# Side-chain swaps in a minibinder against an SCP2 domain-containing protein

The target is an SCP2 domain-containing protein from a Gammaproteobacteria bacterium.

Target sequence: MTRDECREELRKNFFAAAATEYDVFIGLTVQDQQLCCHVSGEGIDFVTNPPDVNFSFKSWEAVWGLLLGDMDPIAAFMAGQFRSDGYLTLLFLVLAIFRSPNRPQIPD

Starting binder sequence: DEEKIPPFMKKLFEEDLKPAKKNGESFEEIFKRIIKLVFLFFKFRGGKSSKGLKKFFLFIKFSFELFFDYLKKNQ

Here is the predicted structure of the unmutated complex.
């Protein structure tokens, strides 16, 4: 999986309702490549600004697996599959604004 | 003896303390952010099963324990 393929998967699965109270730059880094997501209630844009928080991964497959796939985020972090450079609690925002193609039951 | 707070929860607090100190945030601001973001996650990703609700309340409980433990140690 390339950076551009991962970017388009994230764009397709962005869930703006979870981002309404935020305006942040989120970095997703694999070695010397980065996606910087400008996230707000207005939407998501991919920009070149310095991120407010950065998460470093071993591969773009790992980014996809965490954010859109079936990886357990707690187990993945504790196993060292990704790192945070900033507020680790913003991981919960990132996990809420990107949805698996297999949606959970709709809350009522 | 009481159950220990999960290692991930301790790490979560530790990793937020670093940028919070740099930015001059109080411990209350850290705690409020954690509660808000955990709630956001469970609202939009965690599901509404009894199992999901139990996990949510355990996360909230452990967040309170970490917050008060930190205040006690840093008086």
């Amino acid at each position: 999986m390339t950076r551009d393929e991962c970017r388009e998967e994230l764009r397709k699965n962005f869930f703006a309702a979870a981002a309404t109270e935020y305006d942040v730059f989120i970095g997703l880094t694999v070695q010397d490549q980065q996606l910087c997501c400008h996230v707000s209630g207005e939407g998501i844009d991919f920009v070149t600004n310095p991120p407010d928080v950065n998460f470093s991964f071993k591969s773009w497959e790992a980014v996809w697996g965490l954010l859109l796939g079936d990886m357990d985020p707690i187990a993945a972090f504790m196993a060292g599959q990704f790192r945070s450079d900033g507020y680790l609690t913003l991981l919960f925002l990132v996990l809420a604004i990107f949805r698996s193609p297999n949606r959970p039951q709709i809350p009522d | 003896d009481e159950e220990k707070i999960p290692p991930f929860m301790k790490k979560l607090f530790e990793e937020d303390l670093k940028p919070a100190k740099k930015n001059g945030e109080s411990f209350e601001e850290i705690f409020k952010r954690i509660i808000k973001l955990v709630f956001l996650f469970f609202k939009f990703r965690g599901g509404k099963s009894s199992k999901g609700l139990k996990k949510f309340f355990l996360f909230i409980k452990f967040s309170f324990e970490l917050f008060f433990d930190y205040l006690k140690k840093n008086q």

All structures and outcomes here are computed predictions, and none has been measured in a laboratory.

## Helix 1 and nearby positions

The first variant gives the binder lysine in place of Leu12, which rests against target Leu88, Thr89 and Phe92, and arginine in place of Glu25, a loop residue hydrogen-bonded to target Tyr87. With these swaps, predicted association deteriorates sharply from the starting design. No reliable pose emerges. Burying a charge among nonpolar side chains is a likely cost, though Arg25 may contribute.

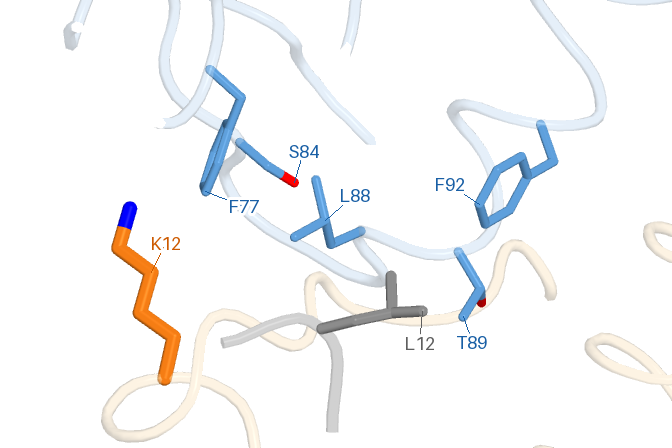
Lysine in place of Leu12, overlaid on the earlier pose near target Leu88, Thr89 and Phe92, with the old side chain gray, the new one orange and target residues blue. In every panel, a dashed line is a polar contact in that particular model; the discussion ignores those that don't recur across predictions.

Next, leucine goes in place of both Lys4, which has no steady contact, and Phe8, which touches target Ile74, Phe77 and Met78. The variant behaves as an improved binder in the prediction and becomes the best design so far. Leu8 keeps all three partners, Leu4 reaches target Ile74, Ala75 and Met78, and binder Pro7 joins in at Met78. Wider coverage of this hydrophobic patch probably explains the gain.

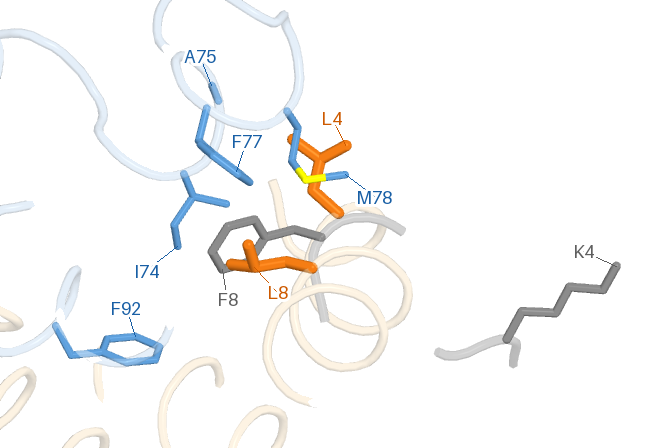
Leucines in place of Lys4 and Phe8, beside target Ile74, Ala75, Phe77 and Met78.

Another variant has alanine in place of Lys11, aspartate in place of Leu12 and histidine in place of Asn23. The originals touch target Phe77, the Leu88–Phe92 patch and Tyr87, respectively. Together, the swaps are a major setback for predicted binding. The binder finds no dependable pose, again consistent with a charge being unwelcome at position 12.

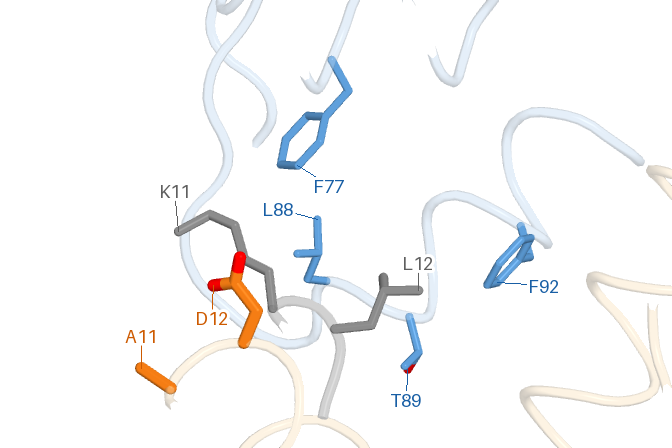
Alanine in place of Lys11 and aspartate in place of Leu12, overlaid on the earlier pose near target Phe77, Leu88, Thr89 and Phe92.

Isoleucine in place of Leu4, which covers target Ile74, Ala75 and Met78, is paired with tyrosine in place of Phe41, which meets target Phe92 and Leu95 from helix 2. The pair is predicted to underperform the best design so far. Ile4 retains only Met78, while Tyr41 keeps both partners. Shorter reach at position 4 or a hydroxyl in nonpolar surroundings could be responsible.

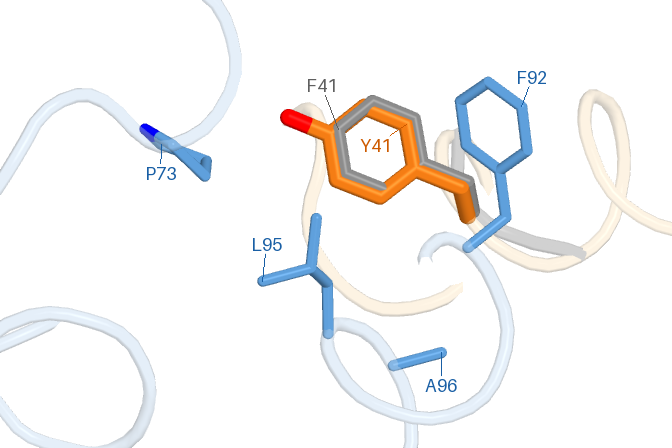
Tyrosine in place of Phe41, near target Pro73, Phe92 and Leu95.

## Helix 2 and the ends of helix 1

The binder next takes valine in place of Ile34, which touches target Thr89; tyrosine in place of Phe44, which touches target Phe15 and Ala18; and lysine in place of Ser50, which has no lasting contact. Modelled association improves, and all three swaps are carried forward. Val34 keeps Thr89, Tyr44 adds target Ala96, and Lys50 stays clear. The extra packing may help, but no single swap can be credited.

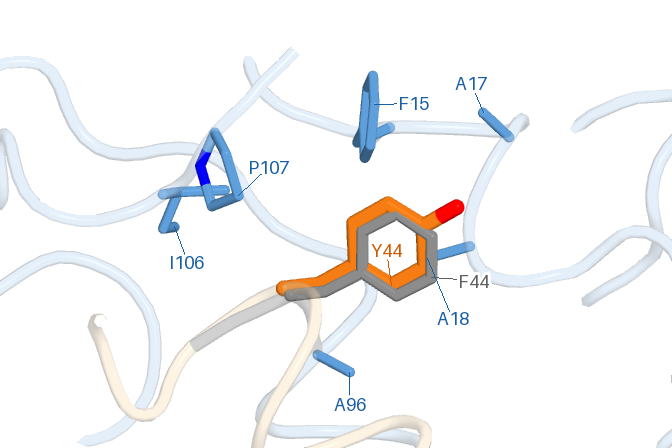
Tyrosine in place of Phe44, near target Phe15, Ala18 and Ala96.

Methionine then goes in place of Lys36, which forms a salt bridge with target Glu21, and glutamine in place of Arg45. That arginine hydrogen-bonds to the target backbone at Leu66 and Leu95 and lies against Leu95 and the like-charged Arg103. The variant is predicted to be a compromised binder. Met36 only grazes target Tyr22, and Gln45 bonds to the backbone of target Leu95 and Arg99. The lost salt bridge, the altered backbone bonding or both may be the cause.

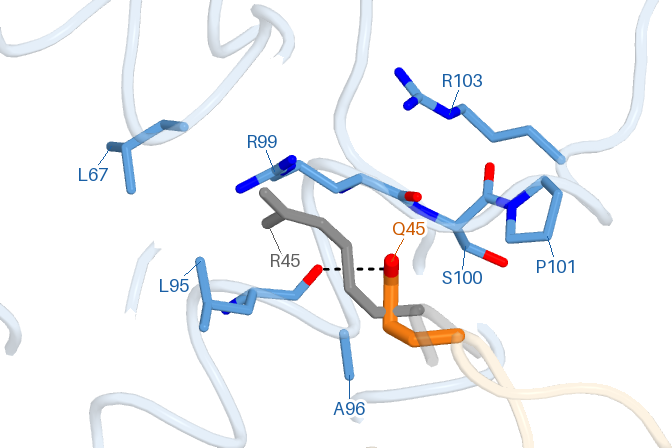
Glutamine in place of Arg45, near target Leu95, Arg99 and Arg103.

Serine in place of Leu8, which sits on target Ile74, Phe77 and Met78, comes with isoleucine in place of Lys48, a loop residue without a steady partner. The change is a large setback for computed binding. Ile48 makes no steady contact, Ser8 keeps only Met78, and binder Leu4 and Pro7 each lose a partner. A small polar side chain probably leaves the patch underfilled.

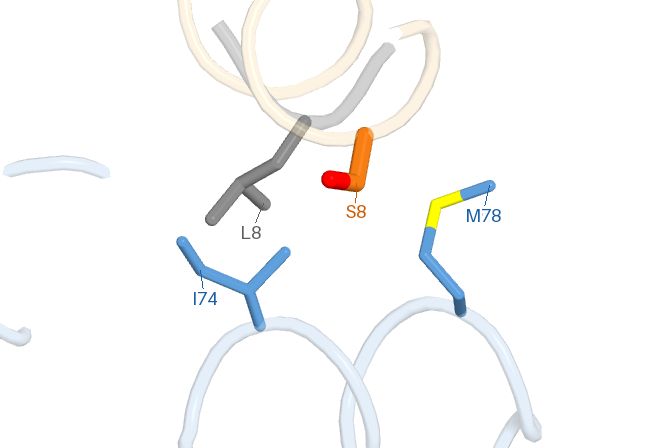
Serine in place of Leu8, with the old binder overlaid on the new pose, near target Ile74 and Met78.

The following variant has phenylalanine in place of Leu4 and glycine in place of Leu8, both on the target's Ile74–Met78 patch, plus tryptophan in place of Tyr44, which meets target Phe15, Ala18 and Ala96. It falls far below the best design so far in the prediction. No trustworthy pose is found. Glycine removes packing and tends to destabilize helices, and the larger rings may also fit poorly.

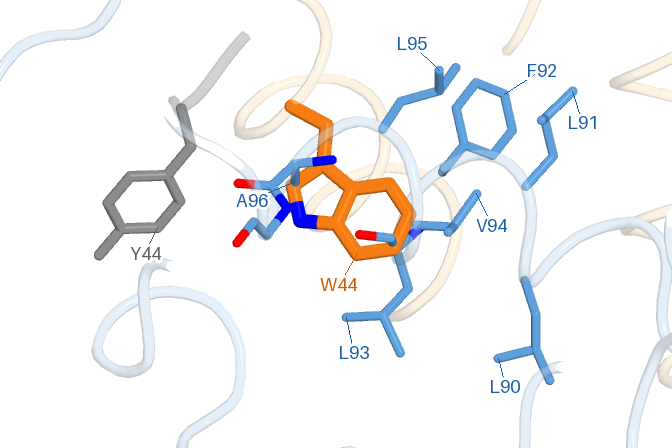
Tryptophan in place of Tyr44, overlaid on the earlier pose, with target residues Leu90 to Ile97.

Glycine in place of Asp1, which lies near the like-charged target Asp72, accompanies valine in place of Leu37, which touches target Tyr22, Thr89, Leu90, Phe92 and Leu93. Predicted association deteriorates. Gly1 has no stable contact, and Val37 loses both target leucines. Valine seems too short for this pocket, and new contacts with target Ile106 and Pro107 elsewhere do not compensate.

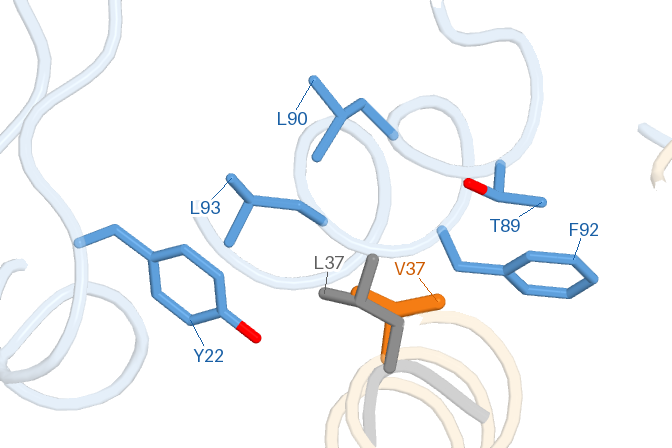
Valine in place of Leu37, among target Tyr22, Thr89, Leu90, Phe92 and Leu93.

## Contacts along target residues 87 to 96

Binder Asp16 hydrogen-bonds to the backbone of target Leu88 and Thr89 and to the Thr89 side chain, Arg45 bonds to the backbone of target Leu66 and Leu95, and Gly47 has no steady contact. A variant with asparagine, lysine and isoleucine in their respective places behaves as a severely compromised binder in the prediction. Asn16 keeps only the Thr89 side-chain bond, Lys45 bonds to the backbone at target Leu67, Leu95 and Phe98, and Ile47 stays clear. Contacts with target Tyr87 also thin out. Aspartate's charge probably suits the backbone NH groups better, although the other swaps may share the cost.

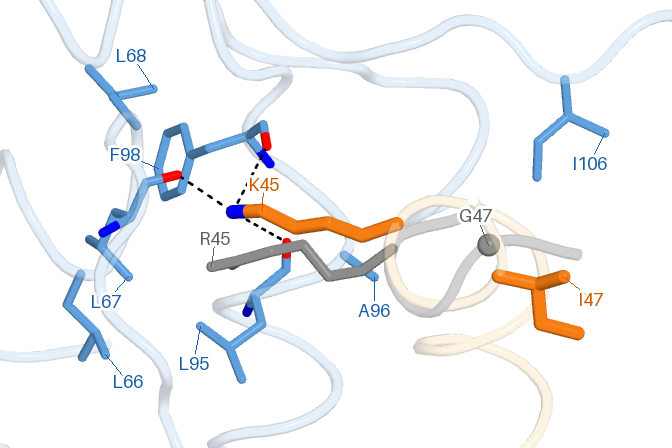
Lysine in place of Arg45 and isoleucine in place of Gly47, near target Leu66, Leu67, Leu95 and Phe98.

Next come serine in place of Leu12, leucine in place of Phe41 and isoleucine in place of Arg45. The first two originals flank target Phe92, and the last two touch target Leu95. The combination is a major setback for modelled binding. Its pose is too uncertain to interpret, but it plausibly suffers from less nonpolar bulk and the loss of arginine's hydrogen bonds.

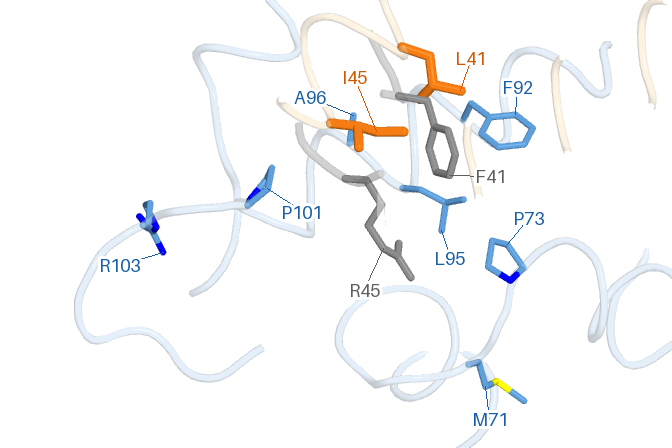
Leucine in place of Phe41 and isoleucine in place of Arg45, near target Phe92, Leu95 and Arg103.

Tyrosine in place of Leu12, on target Leu88, Thr89 and Phe92, is combined with glutamate in place of Lys43, which has no regular partner. The variant is predicted to underperform the best design so far by a wide margin. Tyr12 adds target Phe77 and Leu91 and Glu43 stays clear, but binder Leu4, Glu25 and Arg33 each lose a contact. The bulky ring may nudge the binder out of position.

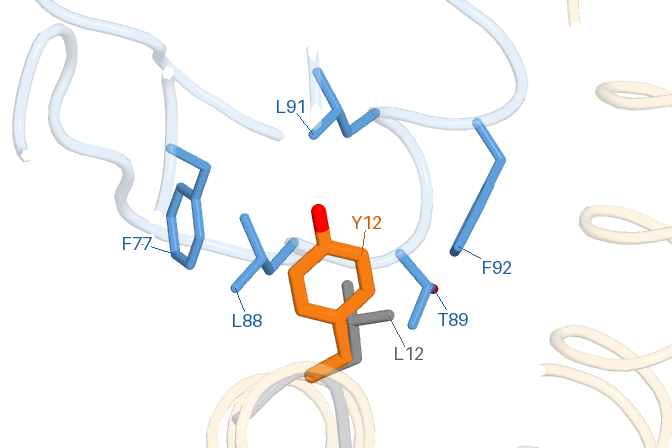
Tyrosine in place of Leu12, among target Phe77, Leu88, Thr89, Leu91 and Phe92.

With glutamine in place of Asn23, which hydrogen-bonds to target Tyr87, and arginine in place of Lys48, which has no steady contact, predicted association holds. Gln23 only brushes Tyr87, and Arg48 skims target Pro107 and Asp108. These edge positions appear tolerant, and neither swap is kept.

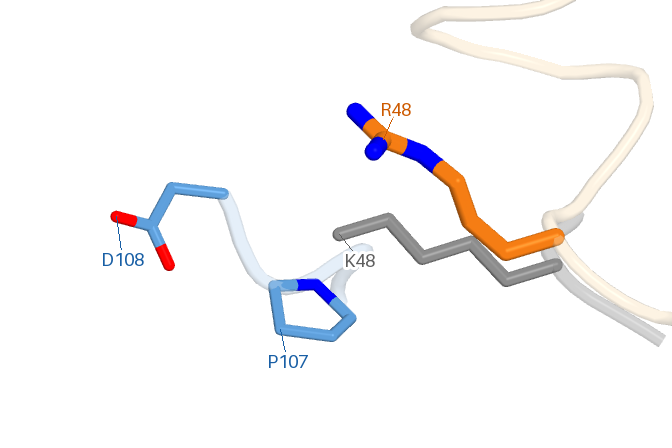
Arginine in place of Lys48, near target Pro107 and Asp108.

Methionine goes in place of Leu40, which nests among target Ala18, Tyr22, Leu93 and Ala96, and leucine in place of the backbone-bonding Arg45. The variant is modelled as a badly compromised binder. It has no reliable pose. Leucine cannot supply arginine's hydrogen bonds, a likely cost, though the flexible methionine may also contribute.

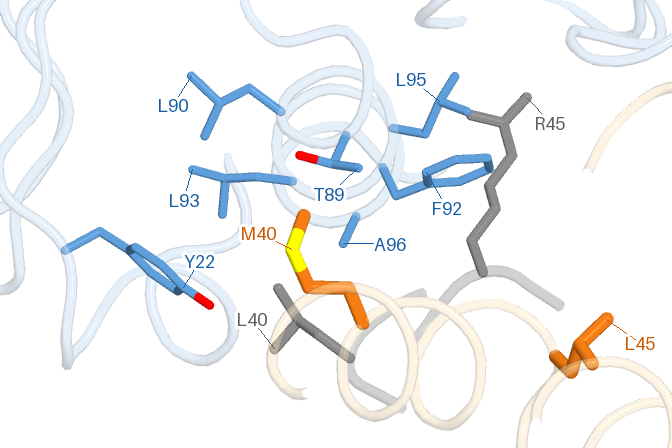
Methionine in place of Leu40 and leucine in place of Arg45, with target Tyr22, Phe92, Leu93, Leu95 and Ala96.

Isoleucine in place of Leu12, on target Leu88, Thr89 and Phe92, comes with histidine in place of Lys43, which lacks a steady partner. The pair is an improvement for predicted binding and is carried forward. Ile12 keeps the same partners, and His43 just grazes target Ile106. Binder Lys11 gains target Leu88, while some hydrogen bonds to target Thr89 disappear. The contacts do not clearly explain the gain, but isoleucine's shape may fit better.

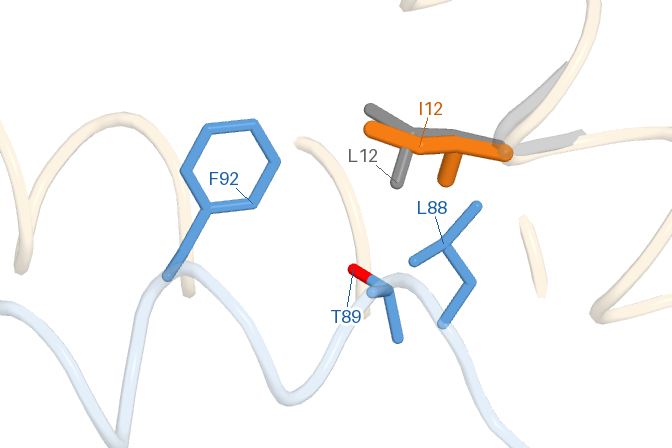
Isoleucine in place of Leu12, against target Leu88, Thr89 and Phe92.

## Helix 2 and the interface rim

Lysine returns in place of His43, which grazes target Ile106, and leucine goes in place of Lys61, which has no steady contact. The variant matches the best design so far in the prediction and is not kept. Neither new residue holds a contact, which suggests that Ile12 supplies the preceding gain.

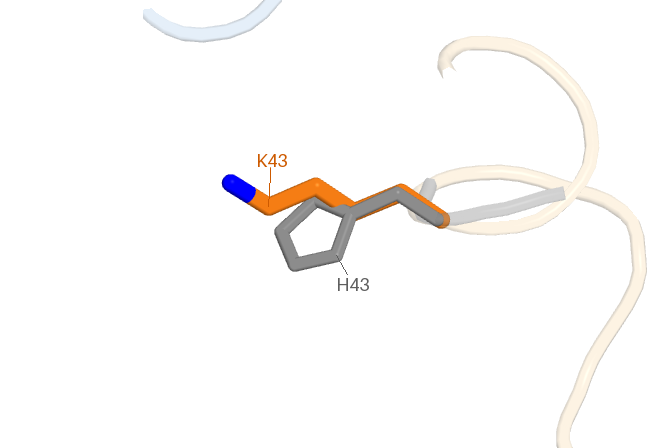
Lysine in place of His43, with no target residue close enough to be drawn.

Another variant has aspartate in place of Glu25, bonded to target Tyr87; tyrosine in place of Leu37, in the pocket between target Tyr22 and Leu93; and isoleucine in place of Val38, on target Phe92. Computed association deteriorates sharply. All three keep their partners, but binder Arg33, Lys36 and Arg45 each lose a contact. Crowding by the larger side chains may displace helix 2, though the contacts do not establish this.

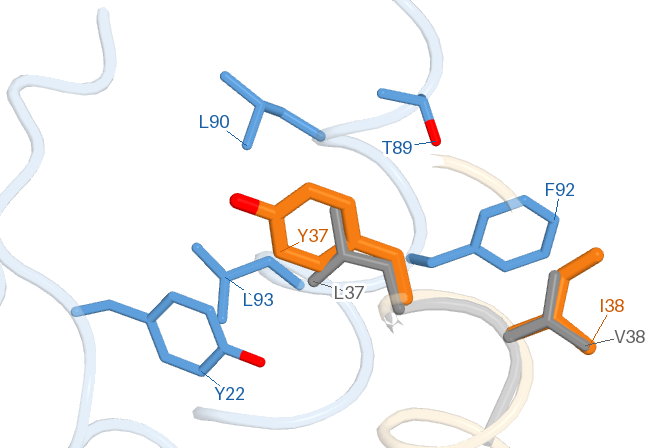
Tyrosine in place of Leu37 and isoleucine in place of Val38, near target Tyr22, Thr89, Leu90, Phe92 and Leu93.

Glutamate in place of Lys36, the salt-bridge partner of target Glu21, is paired with phenylalanine in place of Tyr44, which touches target Phe15, Ala18 and Ala96. The variant is predicted to be equivalent to the best design so far and is not kept. Glu36 only brushes target Tyr22, and Phe44 trades Ala96 for target Ala17. Both the salt bridge and the hydroxyl seem dispensable, which makes Arg45 the likelier source of the loss when positions 36 and 45 change together.

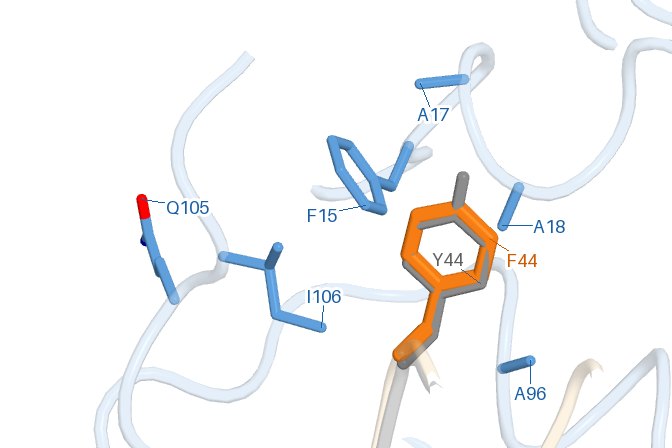
Phenylalanine in place of Tyr44, near target Phe15, Ala17, Ala18 and Ala96.

## The assembled interface

The best design overall carries Leu4, Leu8, Ile12, Val34, His43, Tyr44 and Lys50. It is predicted to bind far better than the starting design, with a confidently modelled interface.

Final binder sequence: DEELIPPLMKKIFEEDLKPAKKNGESFEEIFKRVIKLVFLFFHYRGGKSKKGLKKFFLFIKFSFELFFDYLKKNQ

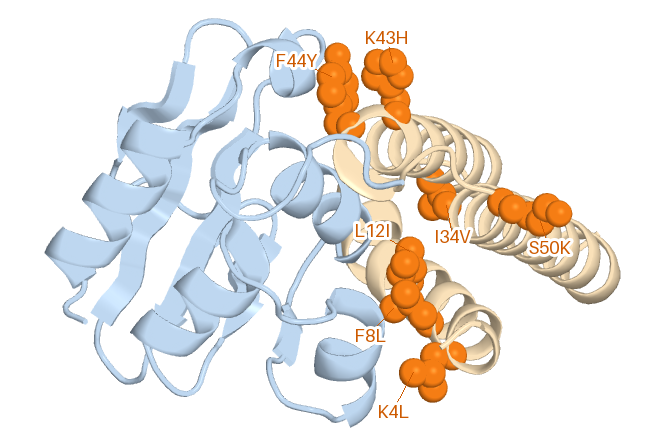
The final complex, with the target pale blue, the binder pale orange and side chains that differ from the start as orange spheres.

## What the target wants from a binder

The predictions favor well-fitted nonpolar side chains at the core, although every variant combines swaps, so individual preferences are inferred. On binder helix 1, leucines at 4 and 8 cover target Ile74, Phe77 and Met78, and isoleucine at 12 meets target Leu88, Thr89 and Phe92. On helix 2, the favored set is leucine at 37 and 40 against target Tyr22, Leu93 and their neighbors, phenylalanine at 41 on target Phe92 and Leu95, and tyrosine or phenylalanine at 44 beside target Phe15 and Ala18.

The predictions also favor two polar anchors to the target backbone: binder Asp16 at target Leu88 and Thr89, and binder Arg45 at target Leu95. Binder positions 23, 36, 43, 48 and 61 appear more forgiving. The changes to avoid are a tiny side chain at 8, a charged, small polar or aromatic one at 12, a shorter or bulkier one at 37, and the loss of either anchor.